A phenylalanine on a helix of odorant-binding protein 19 from Mirini offers its ring to the binder, at a site that mixes hydrophobic and charged side chains from helices and loops.

The target sequence is: MYTFNTFFVLTVASYVIAAPPADVPAECLVPKGKEEEVSKCCKLDAISTKEVAAAKECMKLVKDKDAESKGLLPKPEGFDCFDDCVMTKMGFMGADKKIDAAKVNAGAKTSYTGDWAEPGAKMVAKCLAQVSAMKEKEECASGADIYETCIFRESYMNCPEKSWTNSDACKANKERLTKCPKALPYLEKLDLS

The starting design, a two-helix minibinder of 63 residues, is: SKDKEWFKLLQLLIAVNASLKDTRAFLAKSISDGNEDKTIRNAAYIEKLEKKMALTMKKMAAL

Structure prediction before any mutation:
């Protein structure tokens, strides 16, 4: 399996290929073999058809047609403005191209109903507060990406009991997200292992 | 439904992009620090995330 030279080079290469970013603490990683299970802890029974439609329109702007015509994978740099585009089409941006909290809160009342009404209001308030604490003011850095990432985390953390599978792995994943503020609920079985 | 699958892929895409932004910052710091091991690891992880992002976008376009 390993020689000293092969162990150093191949282990570094294999370890780097299989391992997450070097600066992420081990306790902030999804446990090995648990990625698929933790991605299913919160059942998504209702979705915002308006948000899906907006996102589909915005995705058309991200395409790198030249890369696709050559059989290359699209470059992701066009994705930086994706969340700004989505929030604009949802009507959540003000005239200054910043997130308008009043418009977001109004939209949340329409989008989060039933069992999601209370958790939705709570997570929207938290995520708006996180964006308002930002200092950077670039056009494609309005905080839309921070907001949407926060909503992804918080929807998992505040998943209604009826939609939640409370397995040991799912409980441990909530504990991980609590300990690790930048961690995401899952990356769904990335082919990185 | 196709919209539910598309939305799940969208959440994945958002997660991958957030990880890319963090890892690019980690790479910049590892280069500045002269840490070759972290530089190699972060660069390799970025390539995998970019590949996953592109494949996820391709799946979404097919829906």
């Amino acid at each position: 399996m390993y020689t000293f030279n092969t162990f150093f080079v191949l282990t570094v290469a294999s370890y780097v290929i299989a391992a997450p970013p070097a600066d992420v603490p081990a306790e902030c990683l999804v446990p090995k073999g648990k990625e698929e299970e933790v991605s299913k802890c919160c059942k998504l029974d209702a979705i915002s058809t308006k948000e899906v439609a907006a996102a589909k329109e915005c995705m058309k702007l991200v395409k790198d047609k030249d890369a696709e015509s050559k059989g290359l994978l699209p470059k992701p740099e066009g994705f930086d403005c994706f969340d700004d585009c989505v929030m604009t089409k949802m009507g959540f941006m003000g005239a200054d191209k910043k997130i308008d909290a009043a418009k977001v809160n109004a939209g949340a009342k329409t989008s989060y109903t039933g069992d999601w009404a209370e958790p939705g209001a709570k997570m929207v308030a938290k995520c708006l507060a996180q964006v308002s604490a930002m200092k950077e003011k670039e056009e494609c850095a309005s905080g839309a990406d921070i907001y949407e990432t926060c909503i992804f985390r918080e929807s998992y953390m505040n998943c209604p009991e009826k939609s939640w599978t409370n397995s040991d792995a799912c409980k441990a994943n909530k504990e991980r997200l609590t300990k690790c503020p930048k961690a995401l609920p899952y990356l769904e079985k990335l082919d990185l292992s | 439904s196709k919209d539910k699958e598309w939305f799940k892929l969208l959440q994945l895409l958002i997660a991958v992009n957030a990880s890319l932004k963090d890892t690019r910052a980690f790479l910049a710091k590892s280069i500045s620090d002269g840490n070759e091991d972290k530089t190699i690891r972060n660069a390799a992880y970025i390539e995998k995330l970019e590949k996953k992002m592109a494949l996820t976008m391709k799946k979404m376009a097919a829906l």

All structures and outcomes here are model predictions, so experiments might show something different. Each mutant is compared with the parent sequence, the best design up to that point.

The first mutant combines L10Y and M53Q. Binder L10, on helix 1, rests against that phenylalanine, target F82, while M53, on helix 2, meets target F79. The pair ranks better and becomes the parent sequence. Y10 keeps F82, reaches target E51 and hydrogen-bonds to target D83, and Q53 lies against target P74. Adding a polar bond while keeping the packing plausibly helps, though either mutation could contribute.

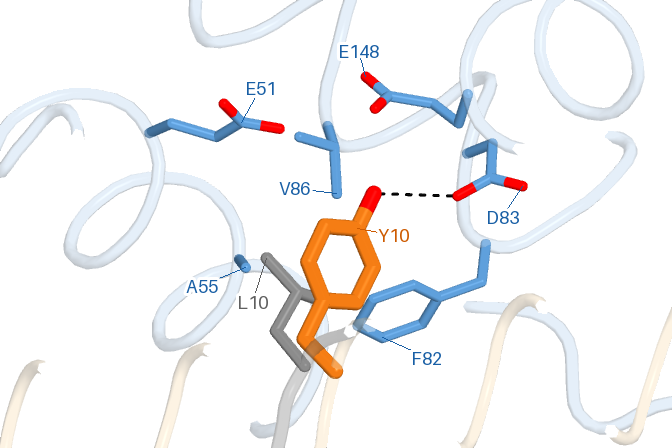
L10Y near target E51, F82 and D83, with the old side chain gray, the new one orange and target residues blue. Only one of the repeated predictions is pictured each time, with dashes for its possible hydrogen bonds; the discussion ignores those that don't recur across predictions.

Y10T replaces that tyrosine, and M60I changes a helix 2 residue lying on target M59. This mutant ranks worse. I60 still meets M59, but the pose shifts and T10 only grazes target L73. Threonine is probably too short to reach F82 and D83.

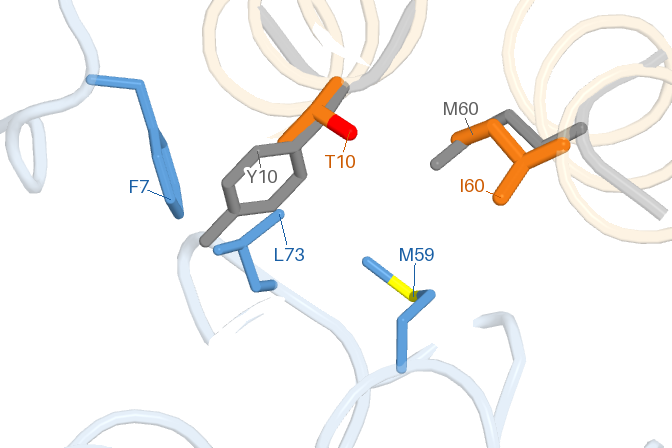
Y10T and M60I near target M59 and L73, with the old binder laid onto the new pose.

I14A trims a helix 1 side chain touching target E148 and T149, while N42T alters a helix 2 residue that hydrogen-bonds to target D23 and the A22 backbone. Predicted binding is far worse. No reliable pose emerges, so we can only suspect that the packing, the hydrogen bonds or both help seat the binder.

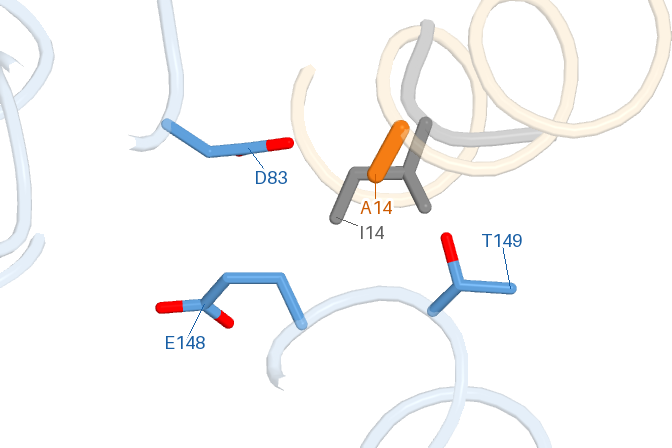
I14A with target D83, E148 and T149.

Next come A15W and R41E. Binder A15 sits at the edge of target F152, L184, Y186 and L187, and R41 leans on target A22. The mutant ranks worse. It docks differently, with W15 against target L187 and L190 and E41 lacking a steady partner. Either the added bulk or the reversed charge could be responsible.

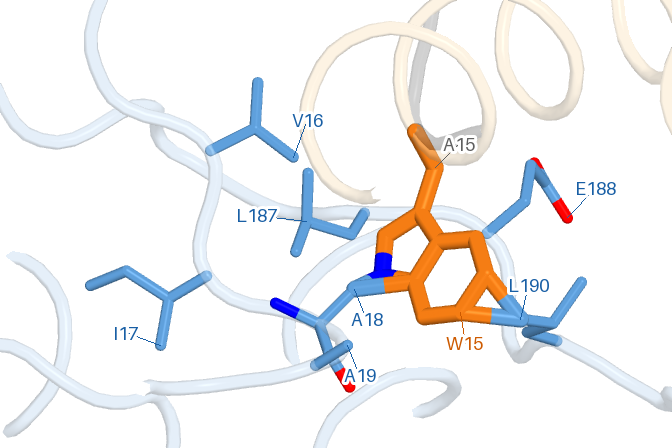
A15W near target L187 and L190, with the old binder laid onto the new pose.

R24Q changes a helix 1 residue that touches target G71 and hydrogen-bonds to its backbone. The ranking hardly moves, and the parent sequence stays. Glutamine makes both contacts too, suggesting that they do not need a positive charge.

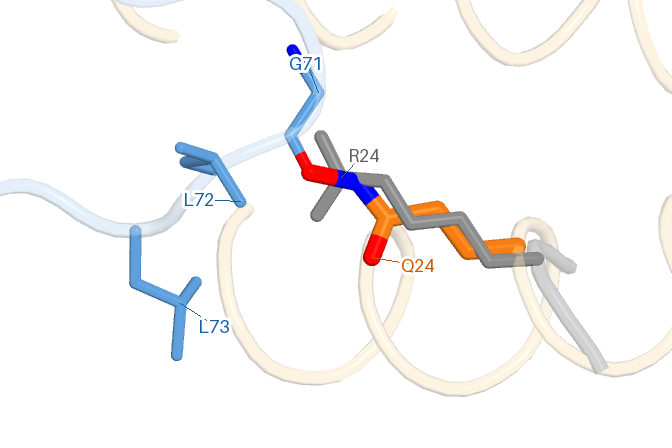
R24Q beside target G71, L72 and L73.

Binder K8, on helix 1, lies against target L44. With K8L, predicted binding is about the same, and the mutation is not kept. Leucine also meets L44, apparently doing what the lysine's hydrocarbon stem already does.

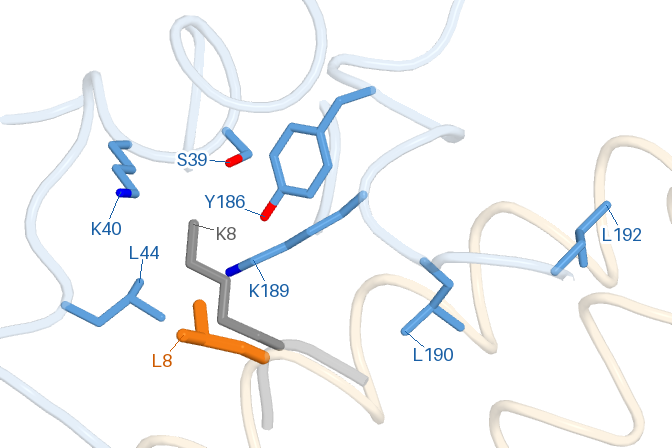
K8L near target S39, K40 and L44.

D3R reverses a charge near the start of helix 1, where the aspartate touches target V52 and forms a salt bridge with target K56. It ranks worse. R3 only brushes target T49 and V52, and the likely cost is trading an ion pair for two like charges.

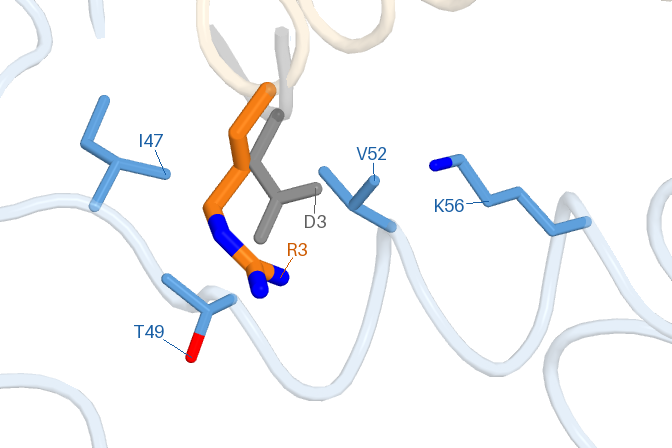
D3R with target T49, V52 and K56.

K8Q revisits the lysine on target L44, together with Y45F, whose helix 2 tyrosine rests on target P21. The result is roughly level with the parent sequence, which is retained. Q8 skims target S39, while F45 keeps P21 and adds target L190. The ring seems to matter more here than its hydroxyl.

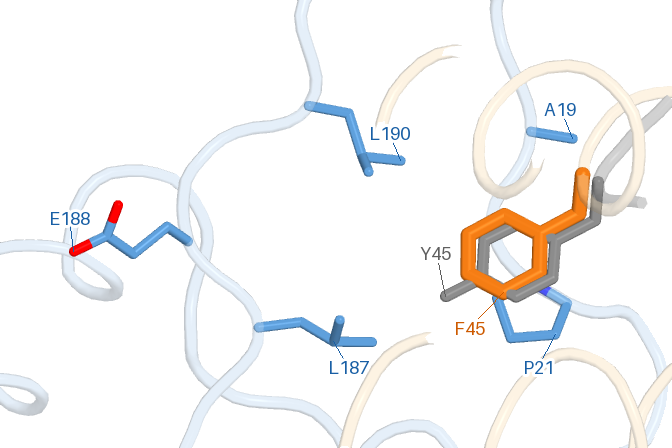
Y45F near target A19, P21 and L190.

K48V replaces a helix 2 lysine in marginal contact with target I17. This mutant is predicted to bind far better and becomes the parent sequence. V48 settles against target A18, and binder L12 gains contact with target E188. A compact nonpolar side chain probably suits this hydrophobic stretch better than a long charged one.

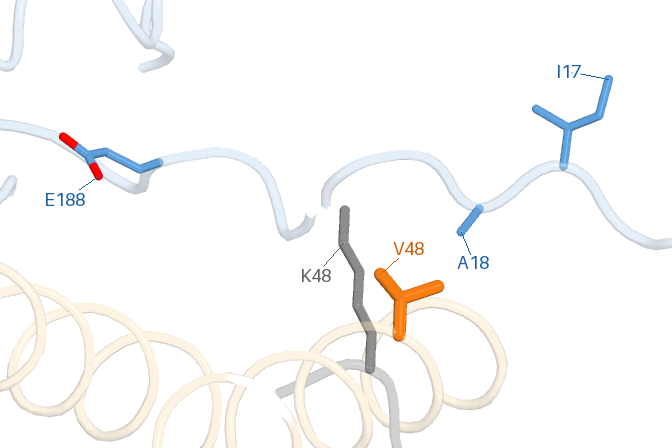
K48V beside target I17, A18 and E188.

L13Q and A18T both fall on helix 1, where L13 contacts target L73 and the binder's A18 just reaches target L184. Together they rank worse. T18 sits more firmly on L184, but Q13 has no stable partner, and binder N17 loses hydrogen bonds to target G71, L72 and E139. Losing the leucine may loosen the hold on the L73 loop.

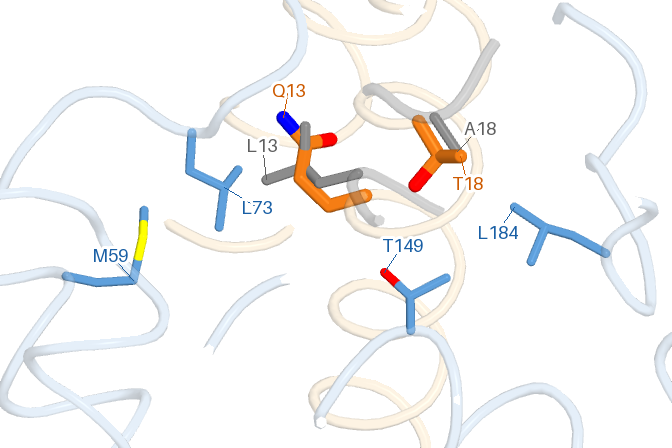
L13Q and A18T with target M59, L73, T149 and L184.

L55R puts a charge on helix 2 where leucine meets target L190. Predicted binding is essentially unchanged, so the leucine stays. R55 makes only glancing contact with target D191, which suggests that this packing is dispensable or offset by small adjustments along helix 1.

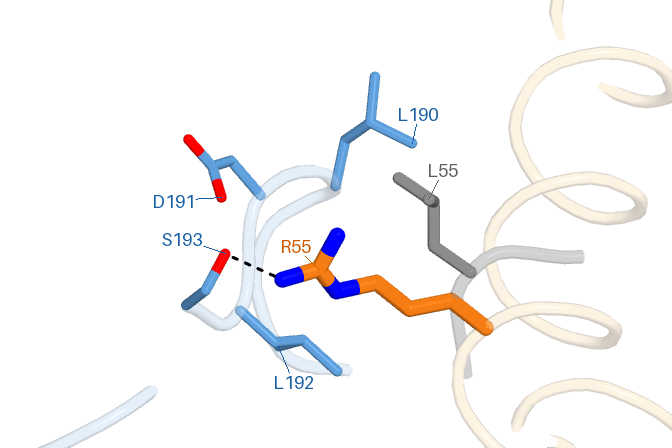
L55R near target L190, D191 and L192.

Y10F removes just the hydroxyl from the tyrosine that lies on target F82 and bonds to target D83. The mutant ranks worse. F10 still meets F82 but cannot make the hydrogen bond, good evidence that the bond to D83 contributes.

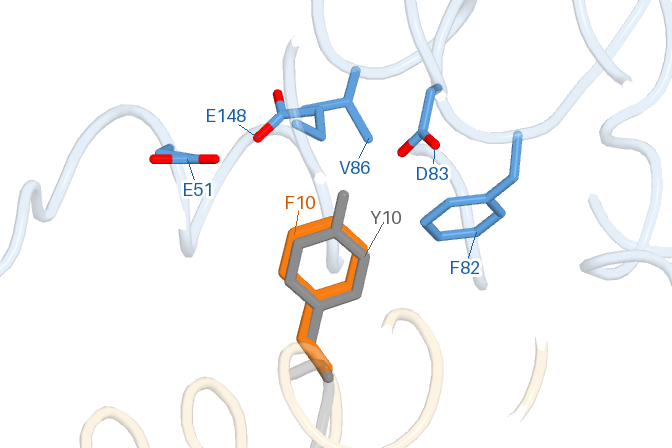
Y10F with target F82, D83 and V86.

R41K and K52M change two basic residues on helix 2. R41 touches target A19 and A22 and bonds to the P20 backbone, while K52 touches target K189 and L190 and bonds to the E188 backbone. The pair is predicted to bind worse. K41 keeps only A22, and M52 moves to target L187. Both backbone hydrogen bonds are gone, and either loss could explain the drop.

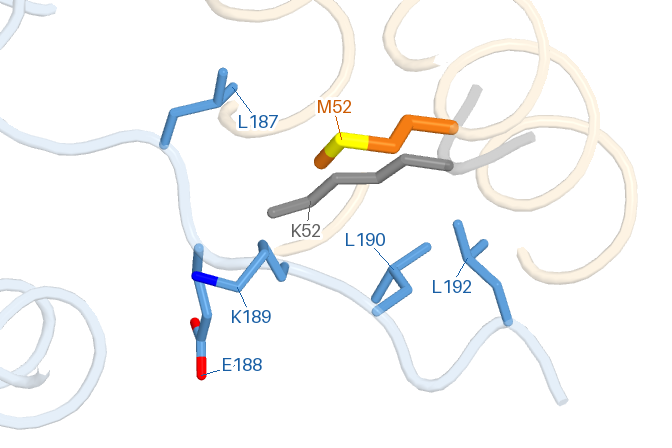
K52M near target L187, E188, K189 and L190.

L49F and K59R alter helix 2 residues that lightly touch target L187 and L190, respectively. This mutant ranks far worse. F49 presses against L187, R59 finds no lasting contact, and binder N17 and T23 let go of target G71 and P21. The contacts do not readily explain so large a fall.

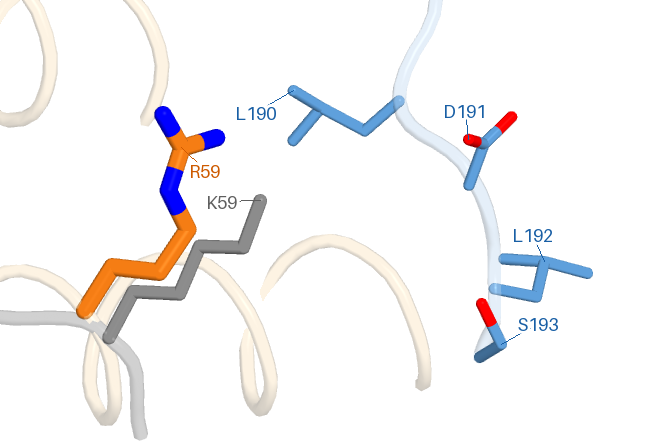
K59R near target L190, D191 and L192.

K4F places a ring on helix 1 where lysine lies along target I47. Predicted binding is far worse. F4 meets target D45 instead, and binder N17 loses target G71. A rigid ring may be unable to follow the path a flexible side chain takes to I47.

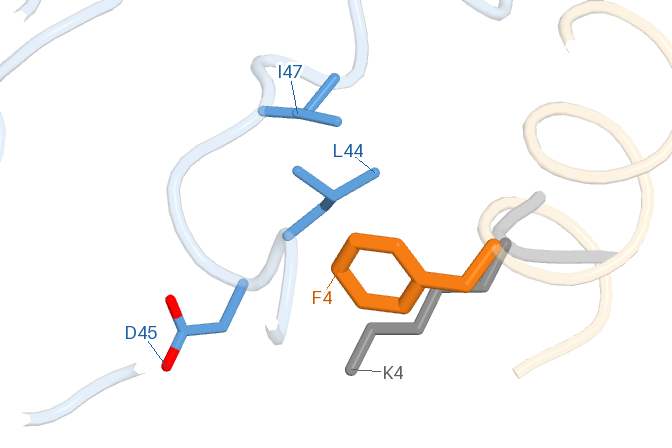
K4F with target L44, D45 and I47.

K4E changes the same lysine on target I47, alongside W6F, whose tryptophan rests on target A55 and K56. The mutant ranks better, and both mutations are carried forward. E4 keeps I47, F6 adds target V52 to the tryptophan's contacts, and binder Y10 gains target E51 and V86. The smaller ring may fit this target helix more closely, although neither mutation is tested alone.

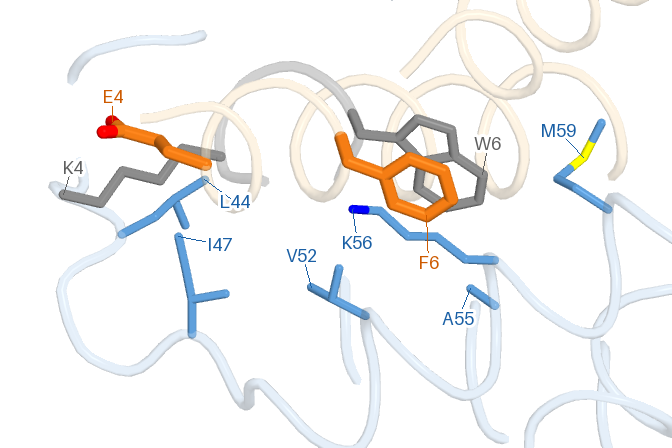
K4E and W6F beside target I47, V52, A55 and K56.

R41W replaces the arginine that touches target A22 and bonds to the P20 backbone, and K51V changes a helix 2 lysine grazing target L192. The combination ranks far worse. W41 lies against target V16 and P21 and bonds to the V16 backbone, while V51 has no steady partner. Binder T23 and F26 both lose P21, so the tryptophan may be displacing its neighbours, though K51V could share the blame.

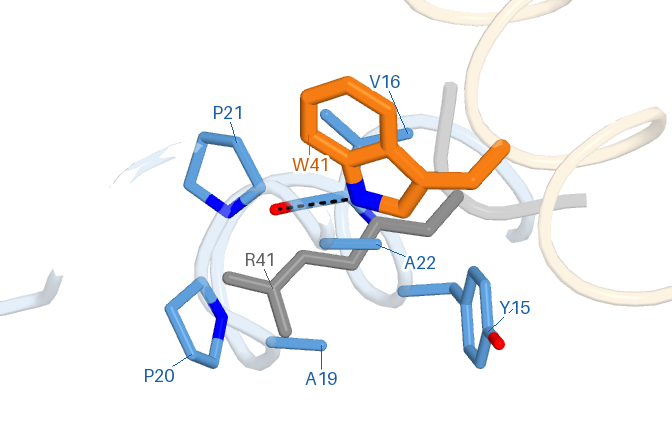
R41W near target V16, P20, P21 and A22.

The best design overall carries K4E, W6F, L10Y, K48V and M53Q. It ranks far better than the start, and its interface is predicted with confidence.

Its sequence is: SKDEEFFKLYQLLIAVNASLKDTRAFLAKSISDGNEDKTIRNAAYIEVLEKKQALTMKKMAAL

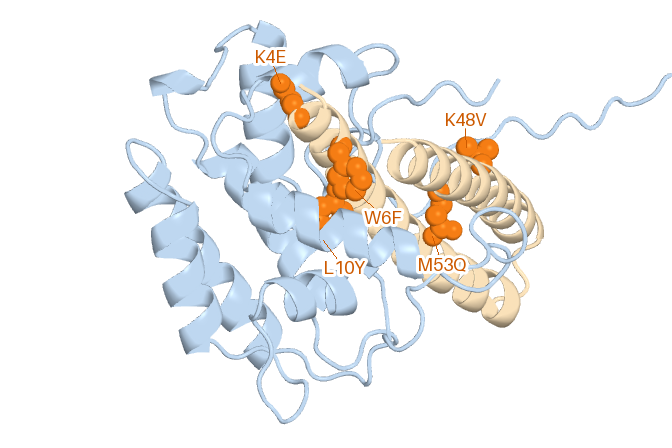
The whole final complex, with the target pale blue, the binder pale orange and side chains that differ from the start as orange spheres.

Along helix 1, the predictions favor a hydrophobic face with well-placed polar groups. The clearest preference is for tyrosine at position 10, with its ring on target F82 and its hydroxyl on D83. Position 3 wants an acid facing target K56, and position 4 appears to suit a flexible chain reaching target I47. In the best design, binder F6 and F7 flank target V52, while L13 and I14 meet target F82 and T149.

On helix 2, they favor a small hydrophobic residue at 48 against target A18. A ring at 45 on target P21 looks worth keeping, as do N42 and the backbone hydrogen bonds of R41 and K52, though that evidence comes from paired mutations. Binder positions 8, 24 and 55 tolerate the substitutions tried. The predictions argue against arginine at 3, phenylalanine at 4 and removing the hydroxyl at 10, and less certainly against a polar residue at 13, a shortened one at 14 or bulky rings at 15, 41 and 49.